# Minibinder design against a TraQ family protein

The target was the TraQ conjugal transfer family protein from Aureivirga.

Target sequence: MRKYMIYLVLSVLFLMSCNSDDENPNFSITASYYQNIIVNTDTEIEVLIIPVENSIDSVYYYSYQLNGAGQVRIKDGDELQPGDEFETERLTSAFIFTPTQLGANYLNFTIHNNNSSREFEIFYDVIAE

Starting binder: DELIEVLKRLAKYMSPEEREKLADLIREVADPEDAEELIEYIYEIPPDTDRNVPFIDVNAEQLKNLLRMIKKKREERR

None of these binders was made or assayed, so every structure and binding effect is a prediction.

## The binder's strand

V6I/N52F left predicted binding about the same. In helix 1, I6 lay against target L91 just as valine had. On the strand, F52 packed on target Y33 and Q35 and paired its backbone with Y33, whereas asparagine had made little contact. The pose shifted, however, and binder R9 lost target T92. The starting design remained the baseline.

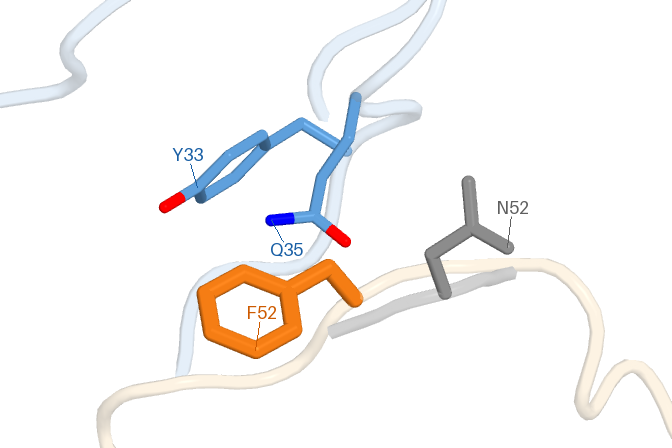
N52F beside target Y33 and Q35, with the old binder overlaid on the new pose, the old side chain gray, the new one orange and target residues blue. These views use one predicted model apiece and draw its polar contacts as dashes; the text follows the consensus of the predictions, so the two can differ.

P54V made predicted binding stronger and became the baseline. Proline had only grazed target A31, while valine formed a backbone hydrogen bond with it and packed on target Y33. The binder repositioned, and its I56 paired with target I29. Valine favors strands and has the backbone NH that proline lacks, which probably helped the two strands join.

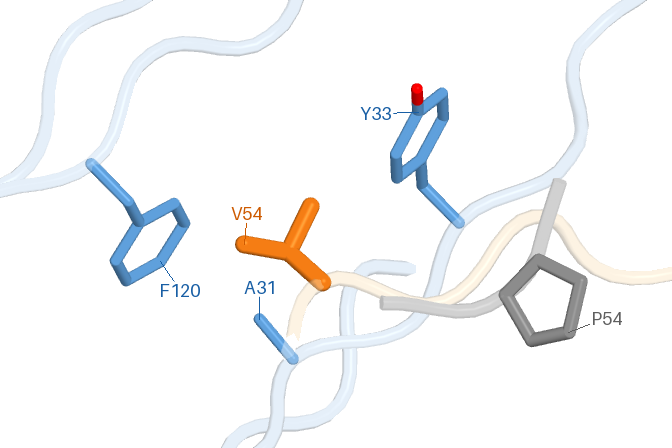
P54V with target A31, Y33 and F120, the old binder overlaid on the new pose.

## The start of helix 1

E2D/V53E ranked worse and was dropped. The shorter D2 still touched target L91 but lost glutamate's hydrogen bond to that backbone and its packing on target R90. Strand position 53 had little target contact with either side chain, and the pose moved. Reduced reach at position 2 may have mattered, though neither mutation was tried alone.

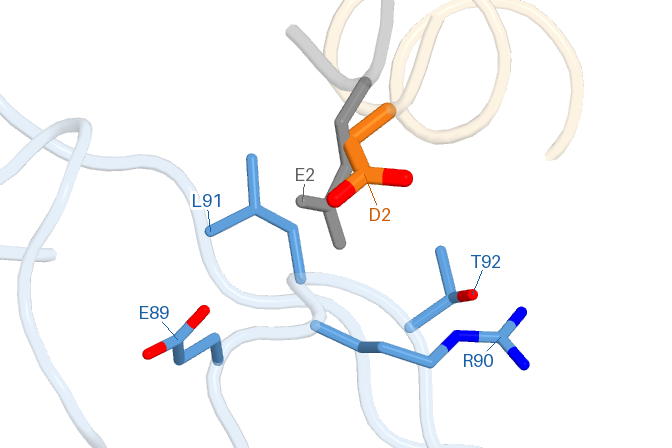
E2D next to target E89, R90, L91 and T92.

With E2Q/L10I, the modelled interaction got stronger, and both mutations joined the baseline. Q2 kept glutamate's contacts and added a hydrogen bond to the backbone of target E89, plausibly because an amide can donate hydrogen bonds as well as accept them. Further along the helix, position 10 traded polar target T30 for hydrophobic I50, a natural partner for isoleucine. Either change could have supplied the gain.

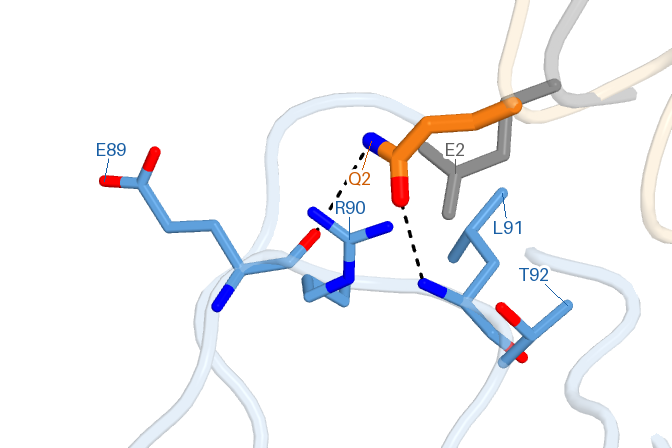
E2Q and the target stretch from E89 to T92.

## The strand, the preceding loop and helix 4

F55M/K73E was predicted to be harmless but brought no gain, so the baseline stood. Methionine packed on target T30 as phenylalanine had, suggesting that this strand position did not need a ring. In helix 4, neither K73 nor E73 held a steady target contact.

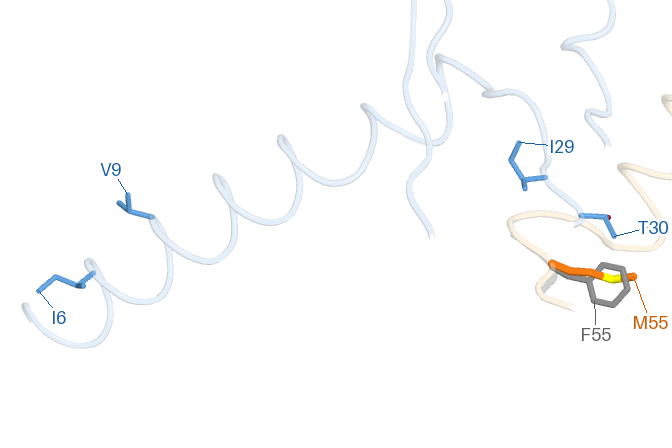
F55M with target residues including I29 and T30.

R51V/L63M ranked better and was carried forward. In the loop, valine kept packing on target S32 and Y34 but gave up arginine's hydrogen bond to S32, packing on Y33 and salt bridge to E44. Position 63 in helix 4 only brushed target I50, before and after. These contacts do not explain the gain, although helix 1 picked up packing on target L91, T92 and T30.

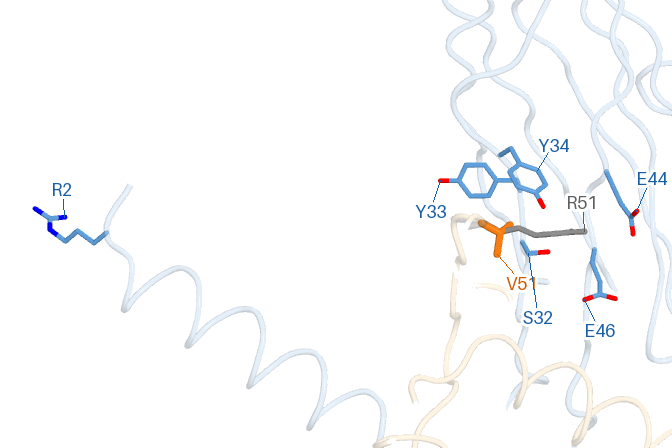
R51V with target residues including S32, Y33, Y34 and E44.

## The contact faces of helices 1 and 4

Predicted binding was much weaker for R9K/Q62E. In helix 1, lysine retained arginine's salt bridge to target E46 and its packing on L48 and T92. In helix 4, glutamate lost the hydrogen bond that Q62 had made to target S28. That loss, or a subtler difference between lysine and arginine, may have been responsible. The baseline was kept.

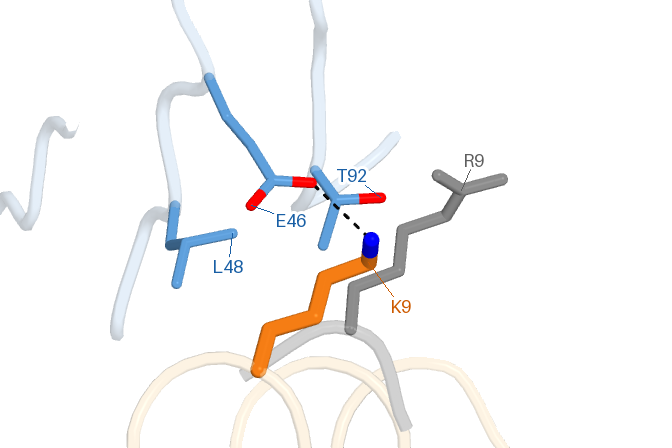
R9K facing target E46, L48 and T92.

V6L was predicted to be harmful and was not adopted. Leucine reached target L48 and I49 in addition to L91, but binder Q2 lost target E89 and R90, and binder L3 lost target P51. Since isoleucine had been tolerated in an earlier double mutant, leucine's shape, more than its size, may have disturbed the start of helix 1.

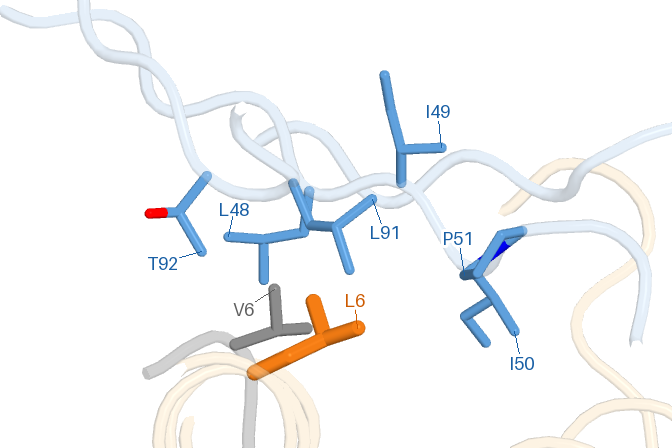
V6L among target residues including L48, I49 and L91.

M69A weakened the modelled interaction, so methionine stayed. From helix 4 it had spanned P51, E53 and I56 in a target loop, of which alanine reached only I56. Binder L66 also lost target I50. A single methyl group was probably too small to cover this patch.

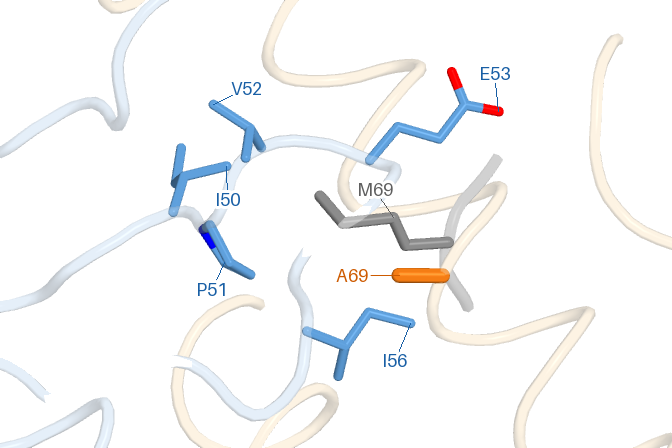
M69A beside target I50, P51, V52, E53 and I56.

## The strand and the surrounding contacts

R9K/I56P ranked far worse than the baseline and was discarded. K9 again preserved the salt bridge to target E46. Binder I56 had paired its backbone with target I29 and packed on I29 and R118, but proline made no lasting contact. Its missing NH offered a likely reason, though the lysine may also have contributed.

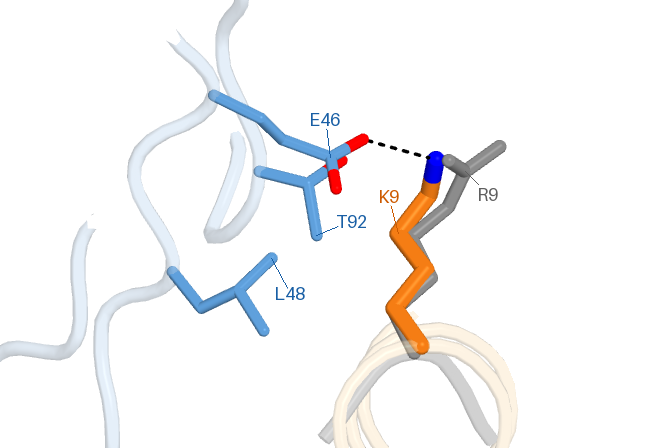
R9K with target E46, L48 and T92.

L3P/I56P also made predicted binding much weaker, leaving the baseline in place. L3 had packed on target P51, I56 and L91, whereas proline scarcely reached the last two. Binder P56 touched target I29 without the backbone hydrogen bond, and binder D57 lost its bond to target S28. Both the helix tip and the strand end thus lost contacts.

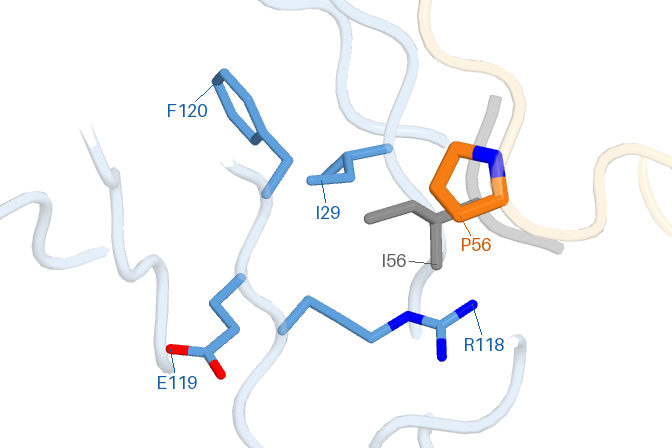
I56P near target I29, R118, E119 and F120.

Q2W/V51L ranked far worse and was set aside. Q2 had hydrogen-bonded to the backbone of target E89 and L91, and V51 had rested on target S32 and Y34. No reliable binding pose emerged for the mutant, so its contacts could not be assessed. A bulky indole might have fitted poorly in glutamine's place, but the cause was unresolved.

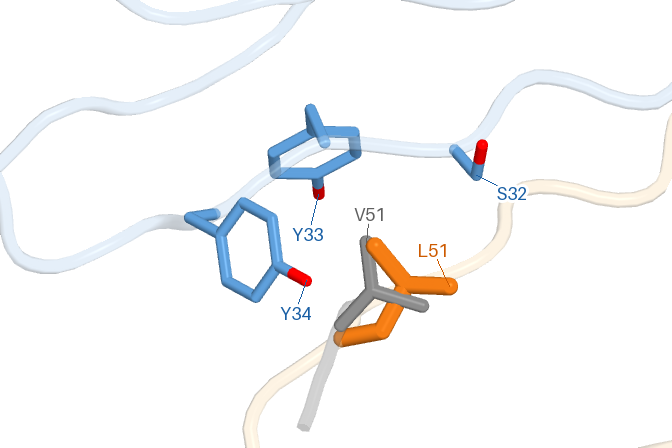
V51L with target S32, Y33 and Y34.

For R9L/D57Y, the modelled interaction got much weaker, and the baseline was unchanged. L9 kept packing on target L48 and T92 but could not form a salt bridge to E46. Just beyond the binder's strand, Y57 kept the backbone bond to target S28 and packed on D22 and R118, but lost aspartate's salt bridge to R118. The pose shifted, and removing two charge pairs at once was a plausible cause of the decline.

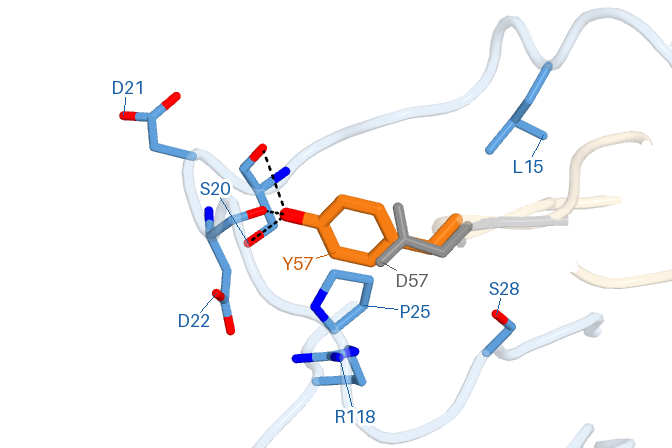
D57Y with target residues including D22, S28 and R118, the old binder overlaid on the new pose.

R9Q/I56V was predicted to be very harmful and was rejected. Neutral Q9 touched only target L48, losing T92 and the E46 salt bridge. V56 preserved isoleucine's backbone pairing and packing partners. The contacts pointed toward position 9, although a cost from the smaller valine could not be excluded.

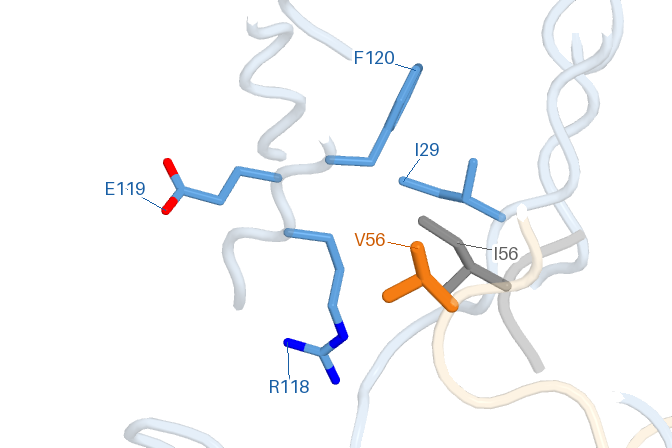
I56V beside target I29, R118, E119 and F120.

I56P on its own made predicted binding much weaker, so isoleucine was retained. The backbone bond to target I29 disappeared along with the packing on I29 and R118, and several helix 1 contacts went too. This proline was therefore enough to cause a large loss, and the earlier mutants containing it revealed little about R9K or L3P.

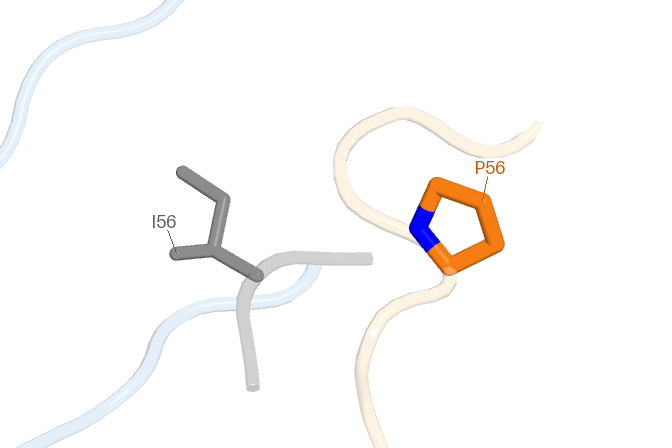
I56P with the old binder overlaid on the new pose and no target residue near enough to draw.

D57W/M69W ranked far worse and was not kept. W57 retained the backbone bond to target S28 and packed on S28 and R118, but had no charge to pair with the arginine. W69 touched target E53 and I56 but missed P51, perhaps because a rigid ring could not follow the loop as methionine had. The two effects could not be separated.

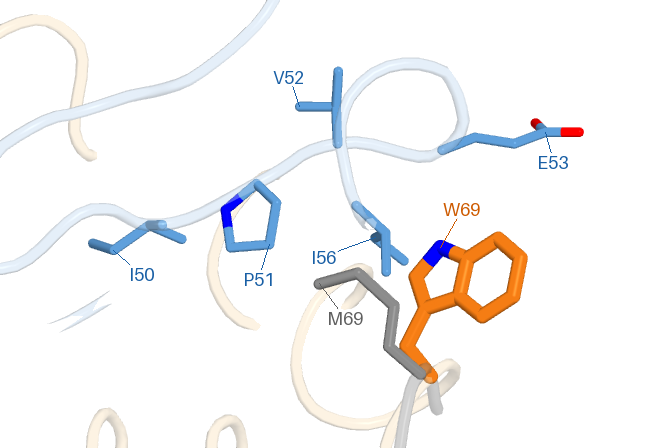
M69W against target I50, P51, V52, E53 and I56.

Predicted binding fell sharply with I56A/L66M, which was also dropped. A56 kept the backbone bond to target I29 but no longer packed on I29 or R118, and the pose shifted. In helix 4, M66 lay on target I50 as leucine had. This suggested that position 56 needed side-chain packing as well as backbone pairing, though alanine was not tried alone.

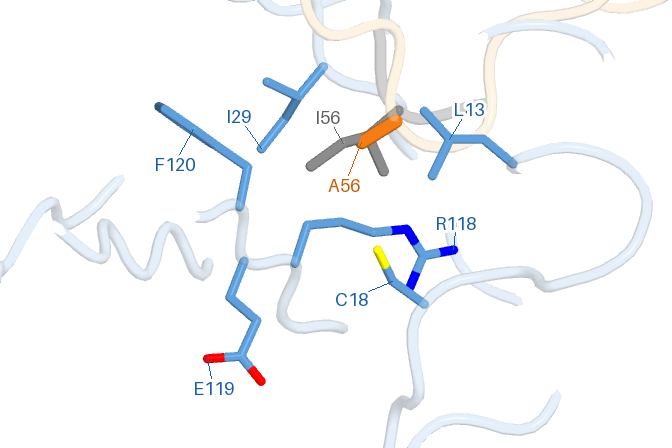
I56A with target residues including I29, R118 and F120.

## The complete interface

The best design carried E2Q/L10I/R51V/P54V/L63M. It ranked far better than the starting binder, and its interface was predicted with confidence.

Final binder: DQLIEVLKRIAKYMSPEEREKLADLIREVADPEDAEELIEYIYEIPPDTDVNVVFIDVNAEQMKNLLRMIKKKREERR

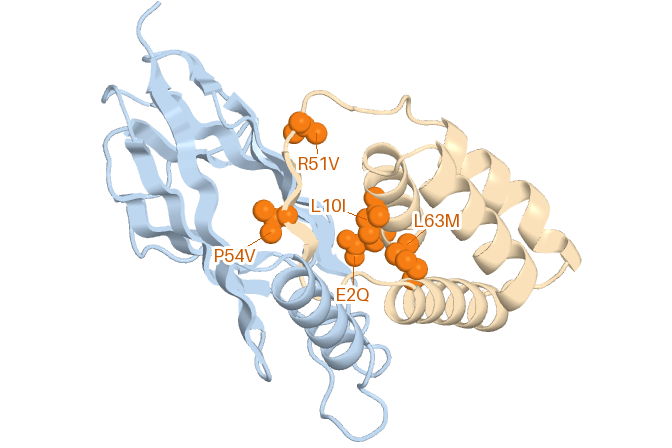
The final complex, with the target pale blue, the binder pale orange and side chains that differ from the start shown as orange spheres.

The predictions favored a binder strand paired with the target's edge, with binder N52, V54 and I56 bonding to the backbones of target Y33, A31 and I29. Valine suited position 54 and isoleucine position 56, while proline was disfavored at both.

In helix 1, they favored glutamine at position 2 for the backbone of target E89 and L91, and aliphatic L3, V6 and I10 for the hydrophobic surface formed by target L48, I50, P51 and L91. Leucine was disfavored at position 6. In helix 4, long, flexible M69 covered target P51, E53 and I56 better than alanine did.

The favored design also kept binder R9 paired with target E46, binder D57 with target R118, and binder Q62 with target S28. Every mutant that replaced one of these ranked far worse, though always with a second mutation present. With the same caveat, the predictions argued against trading these polar partners for extra bulk, or placing tryptophan at binder positions 2, 57 or 69.